Student: A loop glutamate on our target, small ubiquitin-related modifier, sits ringed by residues from the nanobody's binding loops, the CDRs.

The target is: MSDQETKPSSHDSADKKDGEYIKLKVIGQDNSEIHFKVKMTTHLKKLKESYCQRQGVPMNSLRFLFEGQRIADNQTPKELGMEDEDVIEVYQEQTGGYVDI

The starting binder is: QVQLQESGGGLVQAGGSLRLSCTTSGRTFNLHRVSWFRQAPGEEREFVGAIRLSSGRTYYADSVKGRFTISRDNAKNTFYLQMNSLKTEDTAVYYCAAATAYEDGGRISFRLYWGQGTQVTVSS

Here is the predicted structure of the unmutated complex.
């Protein structure tokens, strides 16, 4: 299944401003890679919801990590210091509070 | 394995300043990012800011932007969080965390290591 219905990544050399888009690579435990184009100021809840919808799973069944830290729904790429082509790792949510790895 | 130790916490009056330090040791060659978090009693841990080691760029939560600054002293393997214009809402235990990068199955993965925390209390 191709994941190419979204907007093409636009990455001009101009300074990034609020509202500019970056491409984030979301990598599942099966090494699948899905790309999302997100605004620097948009809450990452939208990315999480889109990913879960594509996977056919409930929102609370997965956790999303950026460089080892959990991404909260109300965080933005700008707040987390994300850059174009950065990676988000996805894992199954665990019961009981253990770190998944 | 990376070990982190925070220091510099304490009691400070609102409007004051405090500098926290995070000293890293152990296998630090794969350090990718050092971050600061904080947690007040009964609250979830909150991202404060980070420095990406490859570029030196720093990033901050909106709640601290303009008041807090992260810097690095490579000679001492130490990262600083300079906190200015402190508010009572900044009262929390502050943690530094280090993300290390490693290859796993042909992809880049990360492991996050935590310090033990240092208490910051801002009084009115």
């Amino acid at each position: 299944m191709s994941d190419q219905e979204t907007k093409p990544s636009s990455h001009d050399s101009a300074d990034k401003k609020d509202g500019e888009y970056i491409k984030l690579k979301v990598i599942g435990q099966d090494n699948s890679e899905i790309h999302f184009k997100v605004k620097m100021t948009t809450h990452l809840k939208k990315l999480k919801e889109s990913y879960c919808q594509r996977q056919g799973v409930p929102m609370n069944s997965l956790r999303f990590l950026f460089e080892g830290q959990r991404i909260a729904d109300n965080q933005t790429p700008k707040e987390l210091g994300m850059e174009d082509e950065d990676v988000i790792e996805v894992y199954q949510e665990q019961t009981g509070g253990y770190v998944d790895i | 394995q990376v070990q982190l130790q925070e220091s510099g916490g304490g009691l400070v009056q609102a409007g004051g300043s405090l500098r926290l330090s995070c000293t890293t040791s152990g296998r630090t060659f794969n350090l990718h990012r050092v971050s600061w978090f904080r947690q007040a009693p009964g609250e979830e841990r909150e991202f404060v800011g980070a420095i990406r080691l490859s570029s030196g760029r720093t990033y901050y939560a909106d709640s601290v932007k303009g008041r807090f600054t992260i810097s690095r002293d490579n000679a001492k393997n130490t990262f600083y969080l300079q906190m200015n214009s402190l508010k009572t809402e900044d009262t929390a235990v502050y943690y530094c965390a280090a993300a290390t990068a490693y290859e796993d199955g042909g992809r880049i993965s990360f492991r996050l290591y935590w310090g033990q925390g240092t208490q910051v209390t801002v009084s009115s």

Tutor: That is target E67, numbering each chain sequentially rather than by an antibody scheme. Nearby E83, D86 and E89 add to an acidic site. However believable, these structures and binding effects are computed, not measured.

Student: With the starting binder as the incumbent, what does its mutation S109T do?

Tutor: The modelled interaction stays about the same. In CDR3, S109 hydrogen-bonds to target E89, whereas threonine only grazes it. A new bond from binder R107 to the target's G28 backbone may compensate. The incumbent stays.

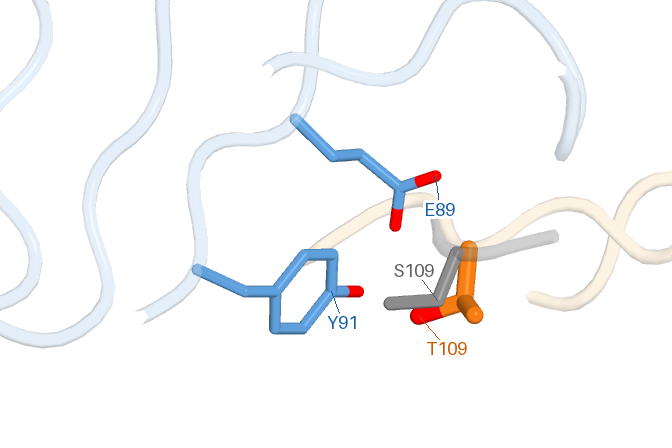
S109T beside target E89 and Y91, with the old side chain gray, the new one orange and target residues blue. Throughout, dashed lines are the polar contacts of just the one model drawn; the text follows the consensus of the predictions, so the two can differ.

Student: What about A99F?

Tutor: The modelled interaction gets much weaker. This CDR3 alanine rests against target E67, and the candidate has no reliable pose. A phenyl ring probably needs more room than there is.

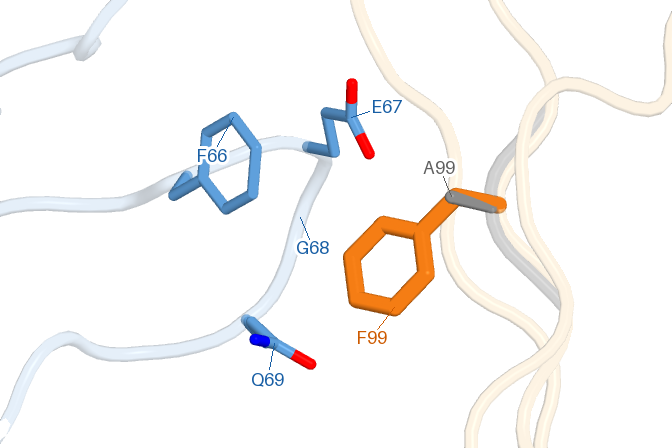
A99F, overlaid on the incumbent's pose near target F66, E67 and Q69.

Student: And S55I+S109G+F110S?

Tutor: Together they greatly weaken the modelled interaction, leaving the pose uncertain. In the incumbent, S55 brushes target E83, S109 bonds to E89 and F110 lies against E67. Losing the ring and the serine 109 hydroxyl could both matter, but no mutation is isolated.

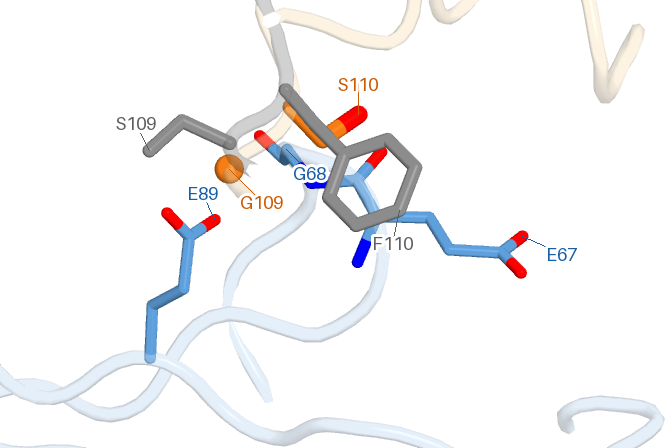
F110S and S109G near target E67, G68 and E89.

Student: How does R57Y+R107L+S109G fare?

Tutor: Its modelled interaction is far weaker, with no dependable placement. The binder gives up R57's salt bridge to target E83 and S109's bond to E89, and replaces the arginine lying on target I27 and N31. The blame can't be divided.

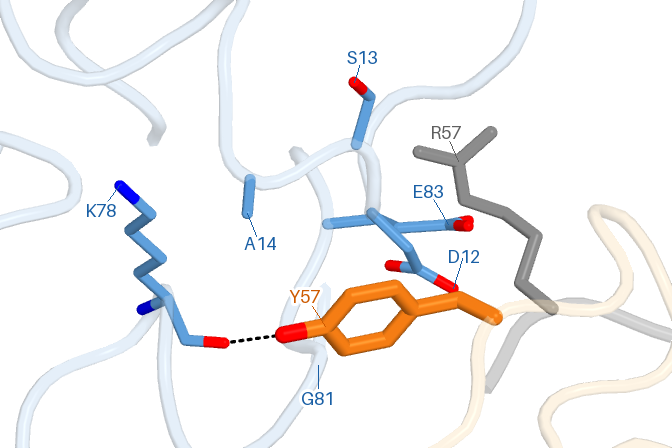
R57Y near target K78, G81 and E83.

Student: What comes of S35Q+Y59T+F110I?

Tutor: A much weaker modelled interaction, and no trustworthy pose. Binder S35 hardly reaches target Q69, but Y59 covers L80 and G81 and hydrogen-bonds to E83, while F110 meets E67. Smaller, branched side chains may fail to span what those rings cover.

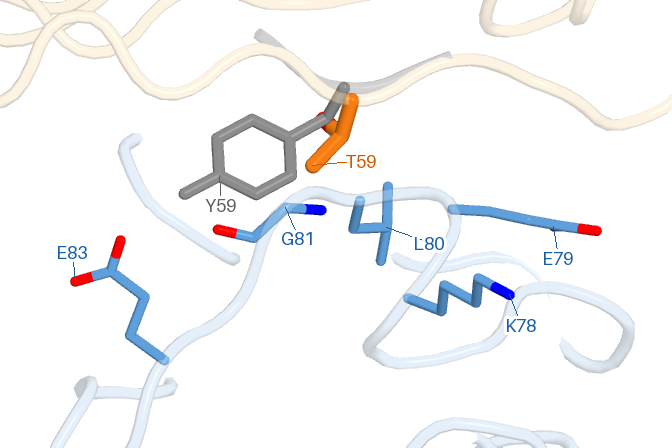
Y59T near target L80, G81 and E83.

Student: Suppose the mutation is R107Q.

Tutor: The modelled interaction is essentially unchanged. Glutamine lies against target I27 and N31 as arginine does, suggesting that a long polar side chain serves here even without charge. The incumbent keeps R107.

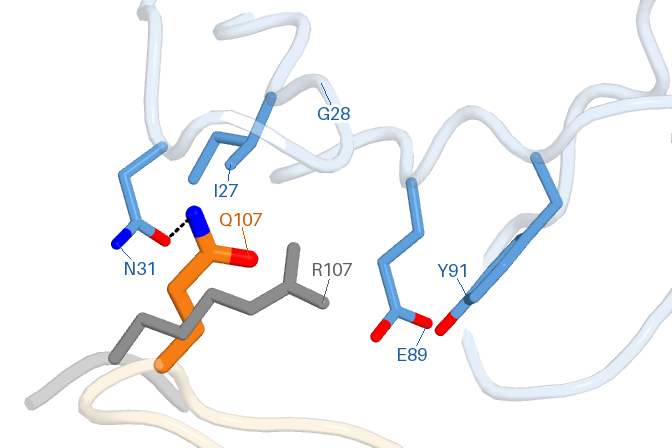
R107Q beside target I27, G28 and N31.

Student: What happens with R52G+Y59F+L112S?

Tutor: The modelled interaction weakens sharply, and the candidate can't be placed with confidence. R52, in CDR2, forms salt bridges with target E67 and D86, which glycine cannot. Y59's hydroxyl bond to target E83 also goes, as does the leucine against G68 and Q69. Any of these could contribute.

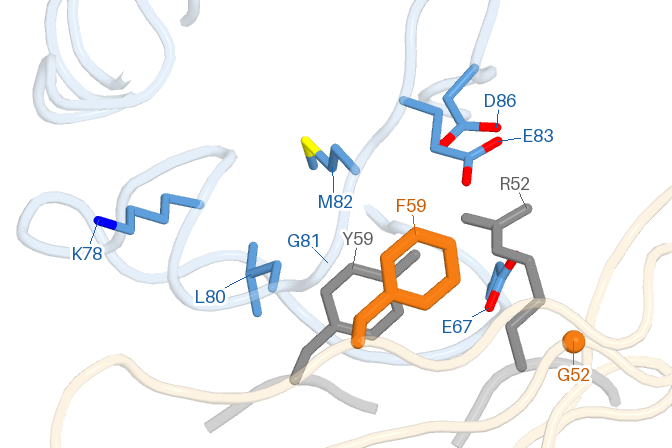
Y59F and R52G near target E67, E83 and D86.

Student: And with S35L+R52L+L112N?

Tutor: Again the modelled interaction is far weaker, without a settled pose. Leucine at binder 52 cannot pair with the target's acids, a plausible cost, though the other mutations alter residues next to target Q69 at the same time.

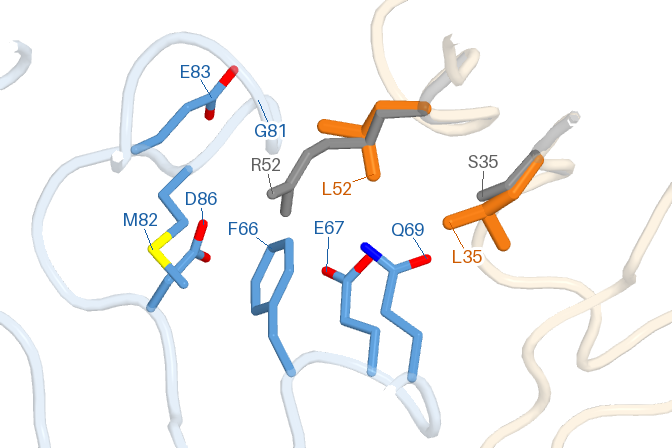
R52L and S35L near target E67, Q69 and D86.

Student: What does R33G do?

Tutor: It makes the modelled interaction much weaker. R33, in CDR1, leans on target F66, salt-bridges E67 and hydrogen-bonds to the L80 backbone. Glycine has no side chain for any of this, and no clear pose emerges.

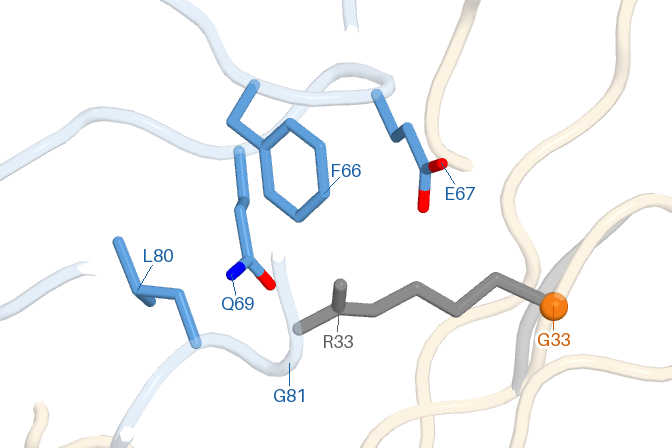
R33G near target F66, E67 and L80.

Student: How about R33L?

Tutor: That modelled interaction is also far weaker, its geometry unresolved. Leucine offers hydrophobic bulk but neither charge nor side-chain hydrogen bonds, so bulk alone seems insufficient beside target E67.

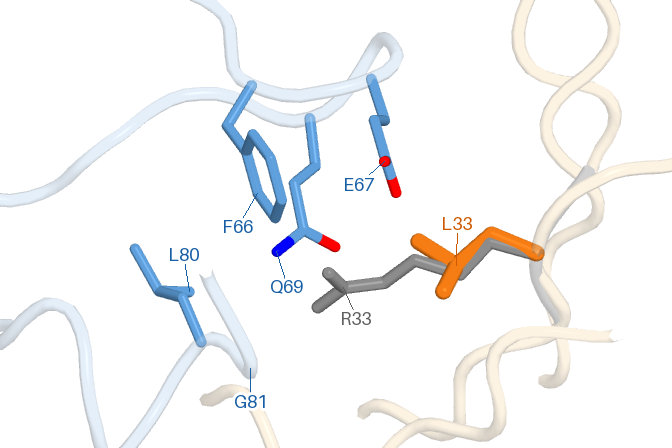
R33L near target F66, E67 and L80.

Student: Where does L112R lead?

Tutor: To a stronger modelled interaction, so this candidate becomes the incumbent. The CDR3 leucine simply rests on target G68 and Q69. Arginine keeps the Q69 contact and gains a salt bridge and a backbone-to-backbone hydrogen bond with E67, so charge pairing likely helps. The pose shifts too: binder H32 loses its hold on E67 and R33 its bond to L80, while binder F47 and Y59 make new contacts with target G81.

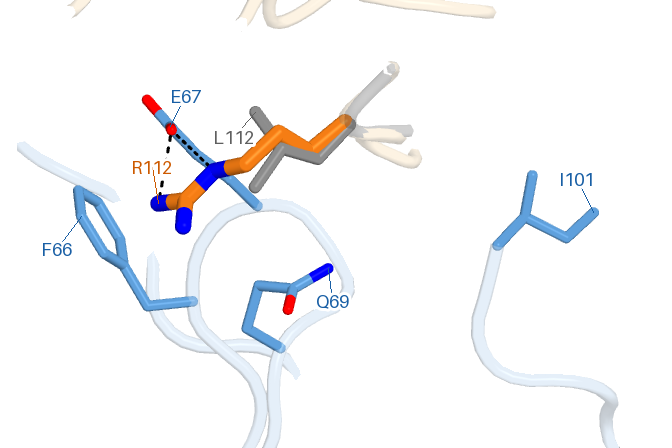
L112R near target F66, E67 and Q69.

Student: On that background, what about R33Q?

Tutor: The modelled interaction becomes much weaker, with no credible pose. Binder R33 now bridges target E67 and D86. Glutamine can hydrogen-bond but is neutral, like glycine and leucine, which suggests this position needs arginine's charge and reach.

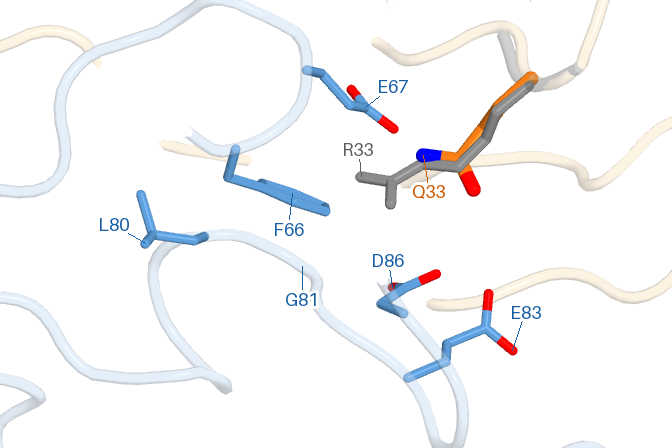
R33Q near target F66, E67 and D86.

Student: And F29S+R52K+R57K?

Tutor: The modelled interaction gets stronger, and all three join L112R in the incumbent. Both CDR2 lysines keep salt bridges to target E83, although position 52 loses its bridge to D86, and binder R33 its bond to the G81 backbone. Binder position 29 has no lasting contact before or after. The contacts don't explain the gain, and no single mutation earns the credit.

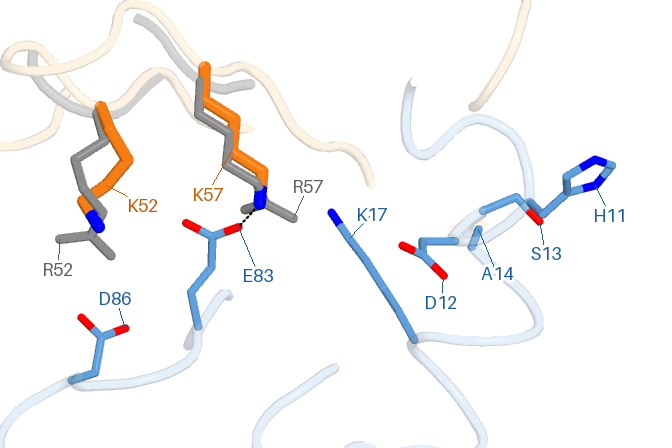
R52K and R57K near target E83 and D86.

Student: How does R111Y compare?

Tutor: The modelled interaction is much weaker, and the pose uncertain. R111, in CDR3, only skims target E67, so direct contacts don't account for it. Losing positive charge near an acidic surface is one possibility.

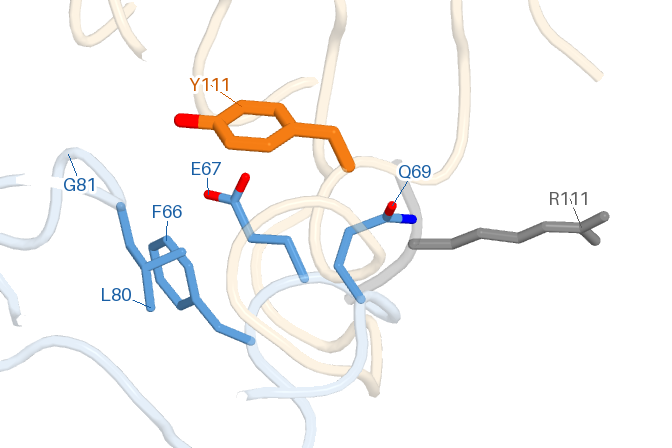
R111Y near target F66, E67 and Q69.

Student: What of A99W+G105D+S109E?

Tutor: This candidate's modelled interaction is far weaker, with no reliable arrangement. Tryptophan may crowd target E67, where alanine fits. Glutamate replaces the serine bonded to target E89, inviting repulsion, and aspartate adds another acid where G105 grazes target N31. Their effects can't be separated.

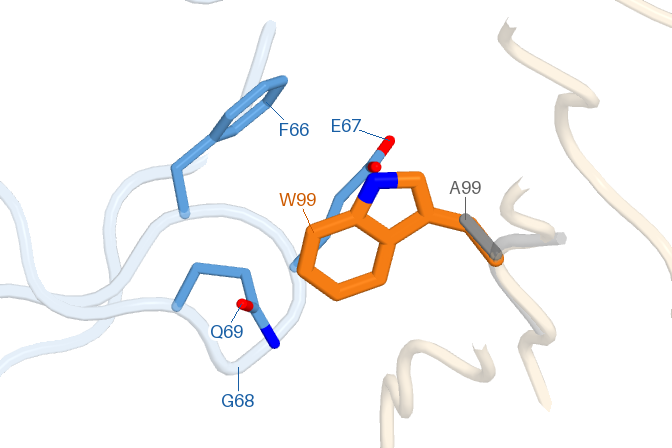
A99W near target F66, E67 and G68.

Student: And R112H?

Tutor: Histidine leaves the modelled interaction much weaker and the pose undefined. Shorter and mostly neutral, it probably cannot reproduce arginine's salt bridge to target E67, which the original leucine also lacks.

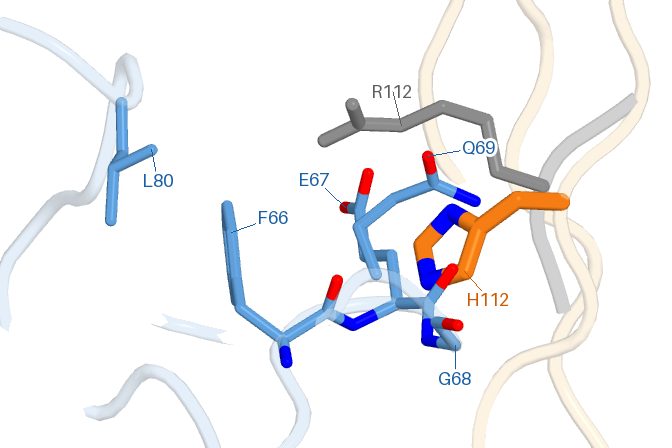
R112H near target E67, G68 and Q69.

Student: What follows from H32S?

Tutor: The modelled interaction gets weaker. H32, in CDR1, now only brushes target E67, and serine makes no persistent contact. Binder R107 also loses a hydrogen bond to target Y91, so the effect may be indirect.

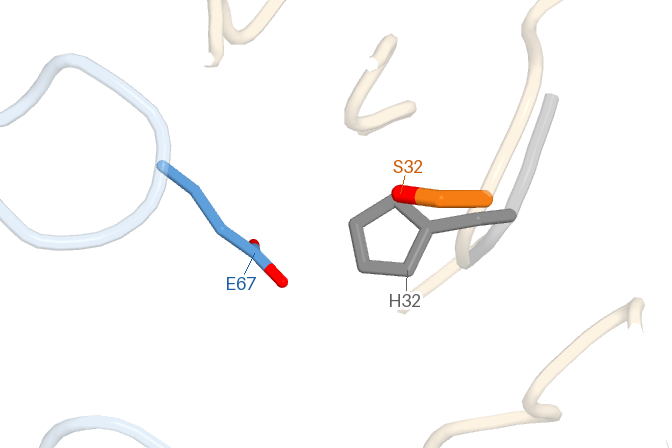
H32S near target E67.

Student: How does R107F do?

Tutor: The modelled interaction weakens greatly, with no convincing pose. In this incumbent, R107 hydrogen-bonds to target Y91 and the G28 backbone and salt-bridges E89. Since glutamine is tolerated in the starting binder, phenylalanine's rigid, nonpolar ring may matter more than the lost charge.

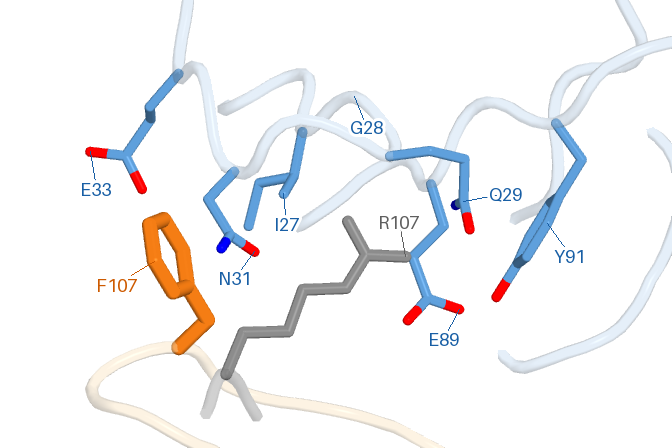
R107F near target G28, E89 and Y91.

Student: And E103Y?

Tutor: The modelled interaction grows stronger, making this the incumbent. Neither side chain at this CDR3 position steadily touches the target, though binder R107 gains contact with target Q29. Removing an acid might ease repulsion or adjust the loop, but direct contacts leave the reason open.

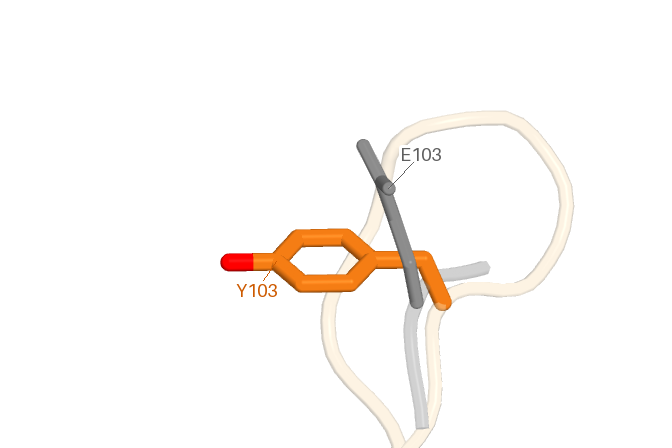
E103Y, with no target residue close enough to draw.

Student: Which candidate is best overall?

Tutor: The one carrying F29S+R52K+R57K+E103Y+L112R. Its modelled interaction is much stronger than the starting binder's, with moderate confidence in the predicted interface.

Its sequence is: QVQLQESGGGLVQAGGSLRLSCTTSGRTSNLHRVSWFRQAPGEEREFVGAIKLSSGKTYYADSVKGRFTISRDNAKNTFYLQMNSLKTEDTAVYYCAAATAYYDGGRISFRRYWGQGTQVTVSS

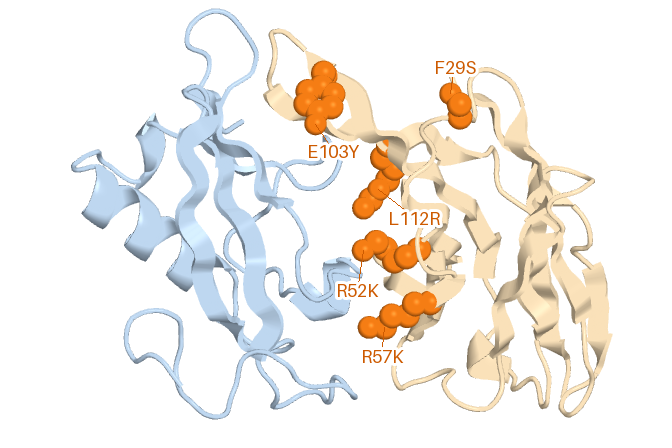
The whole final complex, with the target pale blue, the binder pale orange and the mutated side chains as orange spheres.

Student: So what does this target want from a binder?

Tutor: The predictions favor positive side chains facing its acids: arginines at binder 33 and 112 around target E67, and basic residues at 52 and 57 beside E83, where lysine serves.

Around those charges, the best model keeps binder Y59 against target G81, F110 against E67 and V87, and S109 bonded to E89, though the rings are only ever changed alongside other mutations. Binder 109 accepts serine or threonine, 107 suits a long polar side chain, and 99 appears to need a small one. H32 and R111 are worth keeping despite their light contact, and tyrosine is preferred to glutamate at 103.

The predictions argue against neutral replacements for binder R33 or R112, aromatic bulk at 99 and a nonpolar ring at 107.